Nanobody design against an aldolase from Candidatus Paracaedibacteraceae

The target is an aldolase from Candidatus Paracaedibacteraceae, possibly a single domain of it, and the binder is a 121-residue nanobody.

Target sequence: MPTVHLTGSKEKIAEQRYANQEKHSFDINVKRDHTVGLWAAEIFGYDDEKAKRYAKEVIVADLEEPGDEDIIRKLIADFETHGISMTRQEIEKQLLLAEEKIKSQQ

Starting nanobody: QVQLQESGGGLVQPGGSLRLSCAASGRIYSSNAMSWFRQAPGKEREFVAVAFSGTGITFYADSVQGRFTVSRDDAKNTVYLQMNSLKPEDTAVYYCAITQLDPSGRQIVYWGQGTQVTVSS

The predicted pose of the binder on its target:
Amino acid sequence: MPTVHLTGSKEKIAEQRYANQEKHSFDINVKRDHTVGLWAAEIFGYDDEKAKRYAKEVIVADLEEPGDEDIIRKLIADFETHGISMTRQEIEKQLLLAEEKIKSQQ
Amino acid sequence: QVQLQESGGGLVQPGGSLRLSCAASGRIYSSNAMSWFRQAPGKEREFVAVAFSGTGITFYADSVQGRFTVSRDDAKNTVYLQMNSLKPEDTAVYYCAITQLDPSGRQIVYWGQGTQVTVSS
């Protein structure tokens, strides 16, 4: 990719952040959320159809607020509803593992 | 930034139909989700429907499944909500939202100002 020289350090930093962002698309986040949703649904004991619906609910939960806090809160609450002990740290680990898996398949 | 302009709300009798539109302008990336939410008086805002760019994937809240249809025109960055068989419980302010990533990799949501839908006999 040809390098575009920017004047000033502030403009150079902004251009680098934008270029790095191109490697992480919204589609990766959607696939990640779907993967984590299927992981949780398996633990809940959902059948195939209910698991697919739940994975969509996880994607939807990520739409309303900035960042990933929405889906983390949803997953914590849903594990609590099922009476299953699950830490925030394990949920964050699963989000990271799913994201890494999807990026490796690109 | 991104601006959202909603239209199509109004007063309708039970069993009637309305079509909402929401056009997004500004820095819109090719991968995004455009959503409808609604908020009735005294209730929390709730999800209604979403349409994802490119893939054509849509999801609906259970309460509207089979009655509402979300669609989009990616060339115009516009999402539509066709609302059929309207019920009094559908009365709410309907909000359009777009979800995408900013340059730093954070997921960002932009909201419209809302359009009132009133279903009353």

The site spans two mostly helical stretches of the target, H24 to V30 and R53 to D70, the second including the E65 to G67 loop. Hydrophobic F26, V30, I59, V60 and L63 lie among charged residues such as D27, K56, D62 and E64. Numbering is sequential along each chain, with no antibody scheme.

All structures and outcomes here are computed from models of the interface, not measured. Each step edits the template, the best design so far, and is compared with it.

Step 1. Together, S to M at position 31 (CDR1), S to N at 104 and V to H at 109 (both CDR3) are predicted to be very damaging. In the template, binder S31 packs against target F26 and hydrogen-bonds to D27, binder V109 rests on target E64 and E65, and position 104 has no steady partner. The variant cannot be placed with confidence, and no single edit can be blamed.

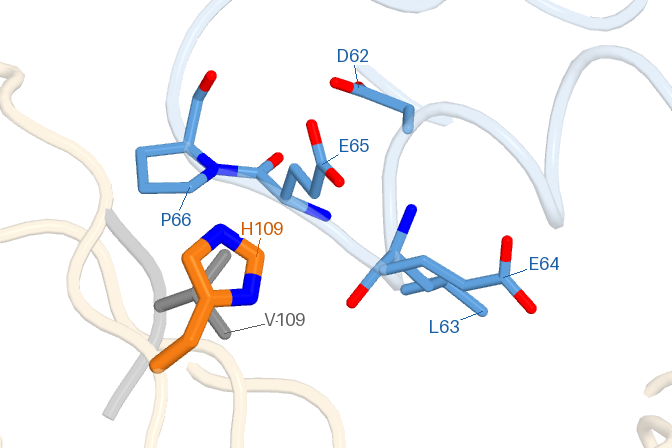
V to H at position 109 near target D62 to P66, with the old side chain gray, the new one orange and target residues blue. These views use one predicted model apiece and draw its polar contacts as dashes; the description keeps to bonds found in a majority of the models.

Step 2. P to S at position 103, in CDR3, is predicted to be advantageous. The proline lies against target Y18, while serine makes no steady contact. The contacts do not explain the gain, though the loop may benefit from shedding proline's backbone constraint. This design becomes the template.

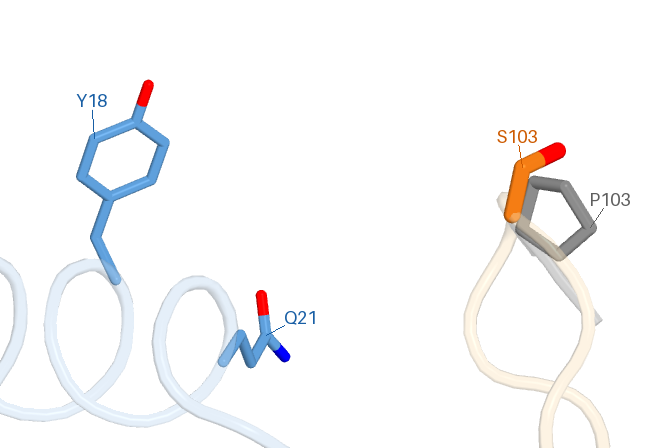
P to S at position 103, with target Y18 and Q21.

Step 3. F to M at position 52, in CDR2, is predicted to weaken binding. The binder's ring touches target F26 and V30, whereas methionine keeps only V30. A flexible chain probably covers this hydrophobic patch less well than a flat aromatic face. The edit is dropped.

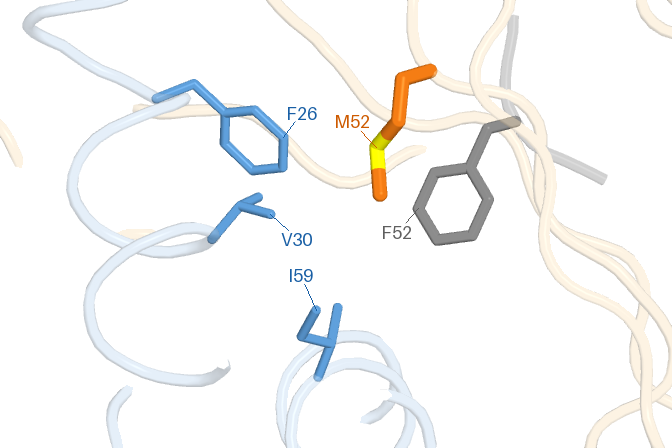
F to M at position 52, with target F26, V30 and I59.

Step 4. V to I at position 109 brings a large predicted loss. Isoleucine adds target L63 and P66 to valine's contacts with E64 and E65, but the pose shifts. Binder S31, T99 and Q107 lose their contacts with target D27, F26 and N29, respectively. Even one extra carbon seems to unseat the nanobody, so valine stays.

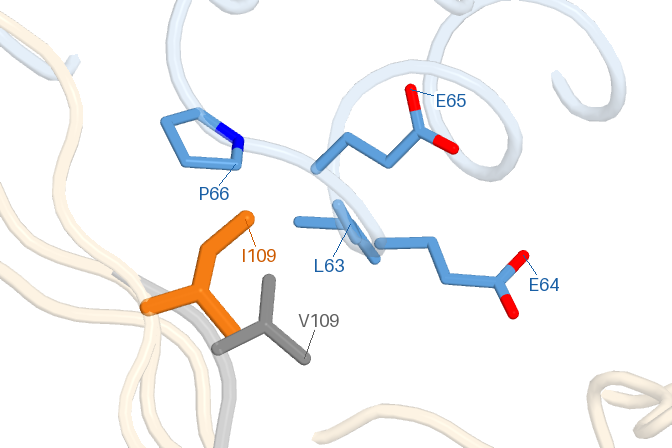
V to I at position 109, with target L63 to P66.

Step 5. With S to T at position 31, the design is less likely to bind, by the model. Threonine trades serine's hydrogen bond to target D27 for packing against K23 and F26, and binder F52, T99 and Q107 each lose a contact. The added methyl may keep the hydroxyl from sitting properly. Serine is retained.

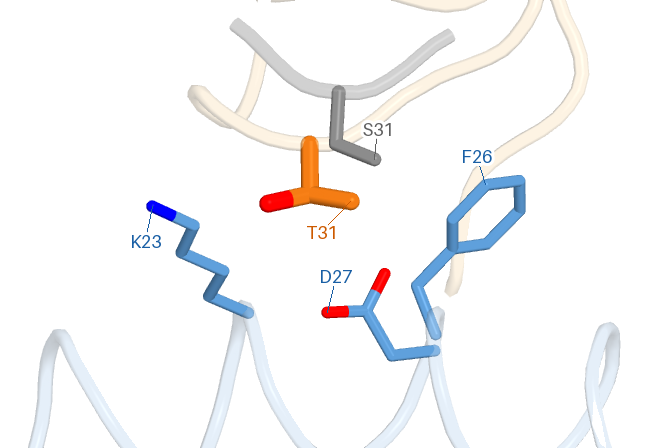
S to T at position 31, with target K23, F26 and D27.

Step 6. S to Y at position 31 and N to M at 32, in CDR1, with F to E at 59, in CDR2, are predicted to weaken binding greatly. Tyrosine reaches target K23 but gives up the D27 hydrogen bond, and position 32 still only grazes target F26. Glutamate forms a salt bridge with target K56 but abandons I59 and V60, while binder A33 and T99 come off target F26. The new charge pair apparently cannot offset these losses, and all three edits are dropped.

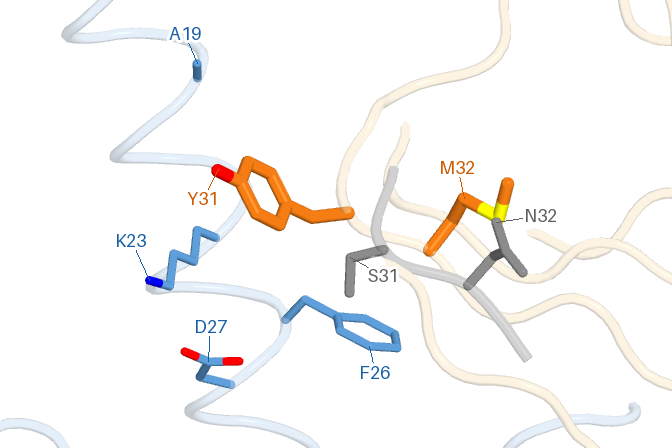
S to Y at position 31 and N to M at 32, with target A19, K23, F26 and D27.

Step 7. N to F at position 32 is predicted to be damaging. Both side chains merely brush target F26, so the ring adds no useful packing. A salt bridge appears between binder D62 and target R53, leaving the loss unexplained by the contacts. Asparagine stays.

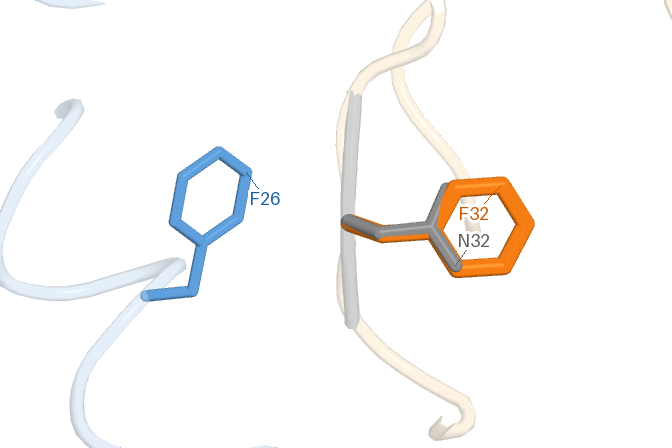
N to F at position 32 near target F26, with the old binder laid onto the new pose.

Step 8. Q to K at position 107, in CDR3, is predicted to strengthen binding. Glutamine hydrogen-bonds to target N29 and D62 and touches F26. Lysine gives up N29 and F26 but forms a salt bridge with target D62 and hydrogen-bonds to the backbone of D62, E65 and G67, keeping the main-chain link to G67. A positive charge seems well matched to this cluster of carboxylate and carbonyl oxygens. The edit joins the template.

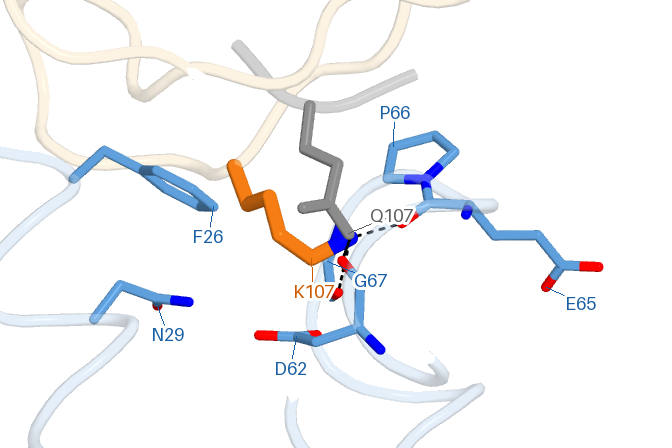
Q to K at position 107, with target F26, N29, D62 and E65 to G67.

Step 9. Combining A to V at position 33 (CDR1) with I to S at 57 and F to M at 59 (both CDR2) gives a large predicted loss. Valine keeps target F26 and adds L63, position 57 remains without a steady partner, and methionine holds target K56 and V60 but loses I59. The bond from binder S31 to target D27 also goes. Crowding at 33 or thinner packing at 59 could be responsible, and none of the edits is kept.

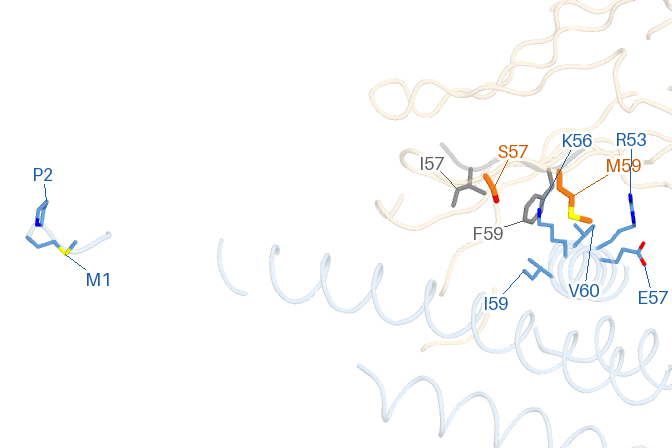
F to M at position 59 and I to S at 57, with target residues including K56, I59 and V60.

Step 10. V to F at position 109 makes binding much less likely, by the model. The ring touches target E64, E65 and P66, as valine now does, but the pose shifts and framework residue R45 of the binder loses its salt bridge to target E64. As with isoleucine, there seems to be no room for added bulk. The template stands.

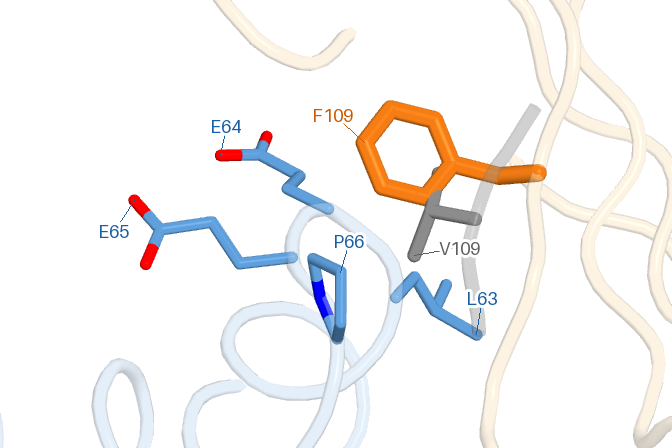
V to F at position 109, with target L63 to P66.

Step 11. S to N at position 104 is predicted to be tolerated. Serine only skims target H24 and asparagine has no steady contact, so little is at stake. This suggests that the loss in step 1 came from position 31, 109 or both. With no gain, serine stays.

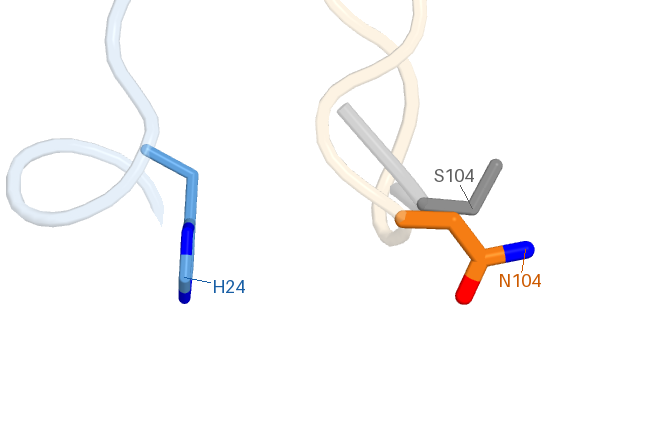
S to N at position 104, with target H24.

Step 12. S to R at position 104 leaves predicted binding about the same. Arginine loses the faint touch on target H24 and finds no partner, probably because it faces solvent. The template is unchanged.

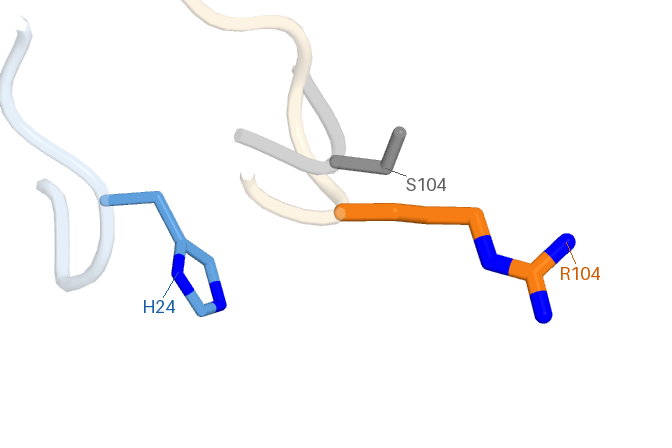
S to R at position 104, with target H24.

Step 13. S to Y at position 35, at the end of CDR1, is predicted to be severely damaging. Serine sits just at the edge of contact with target L63, and with tyrosine the model finds no reliable pose. The ring plausibly takes space that target L63 needs. The edit is discarded.

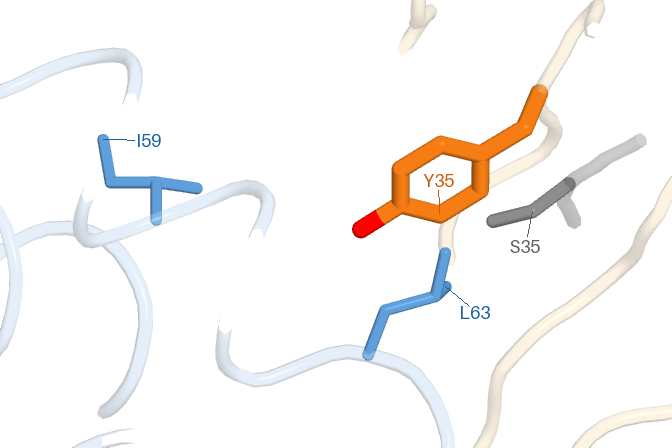
S to Y at position 35, with target I59 and L63.

Step 14. T to S at position 55 (CDR2), S to P at 103 and K to Q at 107 together produce a large predicted loss. Position 55 has no steady contact either way. Proline regains target Y18, and glutamine hydrogen-bonds to target D62 and the nearby backbone but cannot form the salt bridge. Undoing both earlier gains is the likely cause, and the template stands.

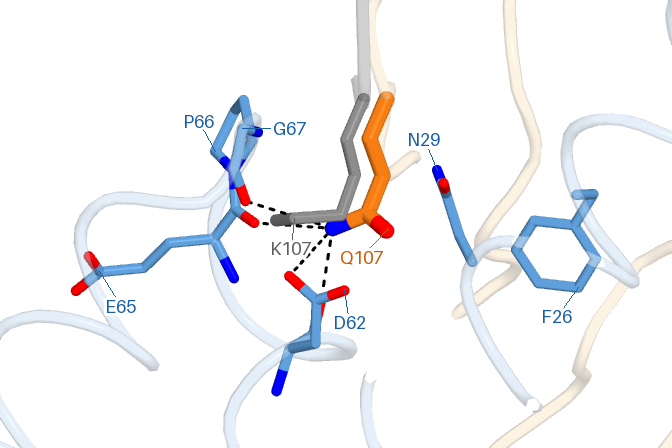
K to Q at position 107, with target F26, N29, D62 and E65 to G67.

Step 15. I to R at position 57 has essentially no predicted effect. Neither side chain steadily touches the target, which probably explains why such different chemistry is accepted. Isoleucine stays.

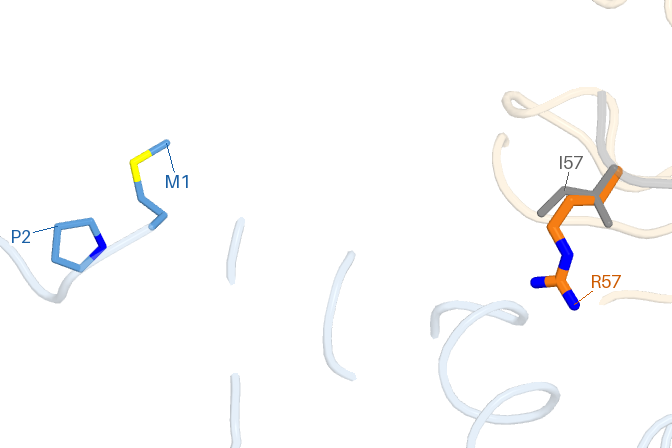
I to R at position 57, with target M1 and P2.

Step 16. With K to R at position 107, the design is about as likely to bind, by the model. Arginine keeps the salt bridge to target D62, adds one to D33 and hydrogen-bonds to N29. It also approaches the like charge of target R32 and loses the bond to the E65 backbone. These changes appear to cancel, and lysine remains.

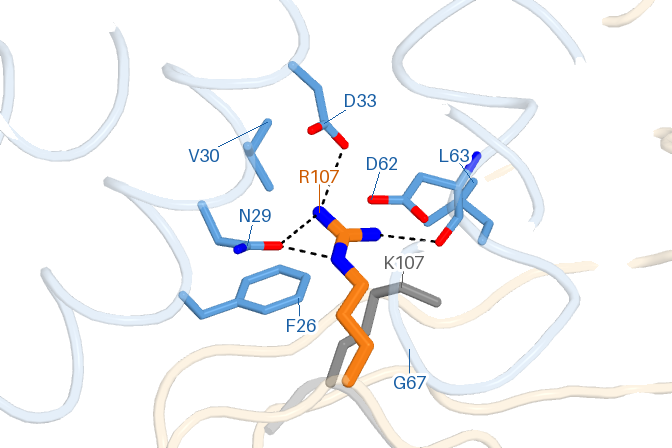
K to R at position 107, with target residues including N29, D33, D62 and G67.

Step 17. K to L at position 107 is predicted to weaken binding. Leucine packs against target F26, N29 and D62 and keeps the main-chain link to G67, but its side chain offers no salt bridge or hydrogen bonds. With glutamine and arginine in view, positive charge appears to be what counts here. The edit is dropped.

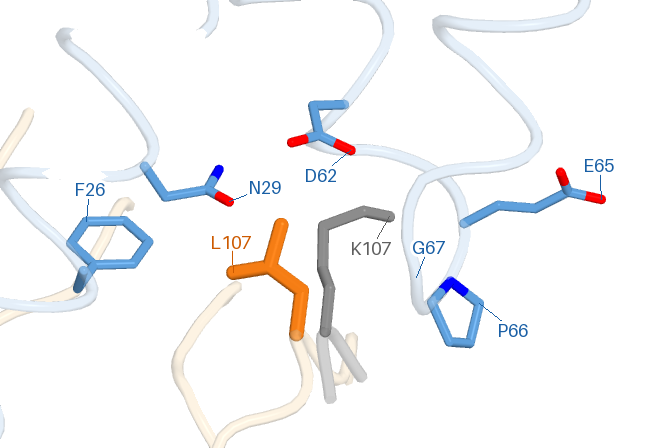
K to L at position 107, with target F26, N29, D62 and E65 to G67.

Step 18. G to T at position 54 (CDR2), with L to N at 101 and S to D at 103 (both CDR3), yields a predicted gain. Threonine packs against and hydrogen-bonds to target D27, where glycine had no steady contact. Asparagine keeps target F26 and replaces leucine's other packing with hydrogen bonds to target N29 and the H24 and S25 backbone. Aspartate, like serine, only grazes target H24. The new polar bonds plausibly help, but credit cannot be divided, and all three edits are carried forward.

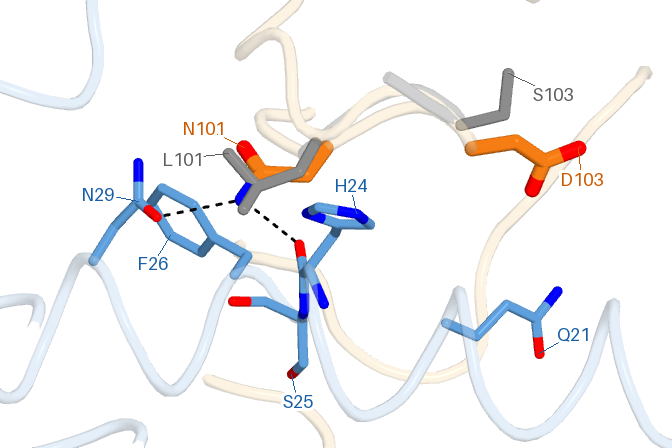
L to N at position 101 and S to D at 103, with target Q21, H24, S25, F26 and N29.

The design from step 18 is the best overall, with a confidently modelled interface, and is predicted to bind far better than the start. It carries G to T at position 54, L to N at 101, P to D at 103 and Q to K at 107.

Final nanobody: QVQLQESGGGLVQPGGSLRLSCAASGRIYSSNAMSWFRQAPGKEREFVAVAFSTTGITFYADSVQGRFTVSRDDAKNTVYLQMNSLKPEDTAVYYCAITQNDDSGRKIVYWGQGTQVTVSS

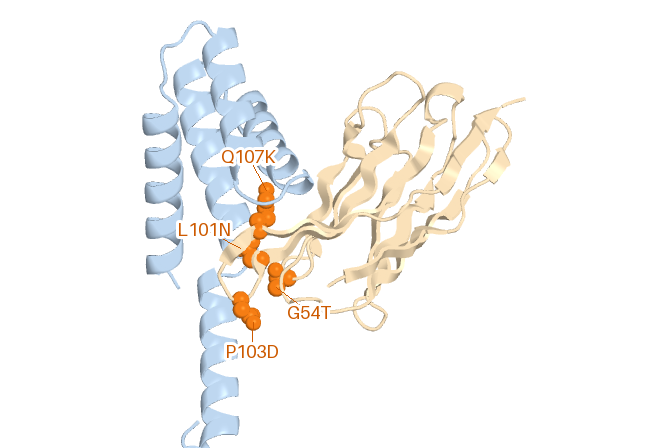
The final complex, with the target pale blue, the binder pale orange and the side chains that differ from the start as orange spheres.

Against this target, the predictions favor a hydrophobic center ringed by polar contacts. Binder A33, V50 and T99 cover target F26 and L63, while F47, F52 and F59 cover V30, I59 and V60. An aromatic ring is preferred at 52 and perhaps at 59, which was edited only in combination. Target E64 is held by binder F37, R45, V109 and W111.

At the rim, the model favors lysine or arginine at 107, facing target D62 and the following loop; the final lysine also pairs with target D70. It prefers a small serine at 31 to bond with target D27, and likes polar T54 and N101 as part of a set with D103. Positions 57 and 104 look permissive but offer no gain. The predictions argue against added bulk at 31, 32, 35 and 109, proline at 103 and a neutral side chain at 107, and against extra local contacts that displace the rest of the interface.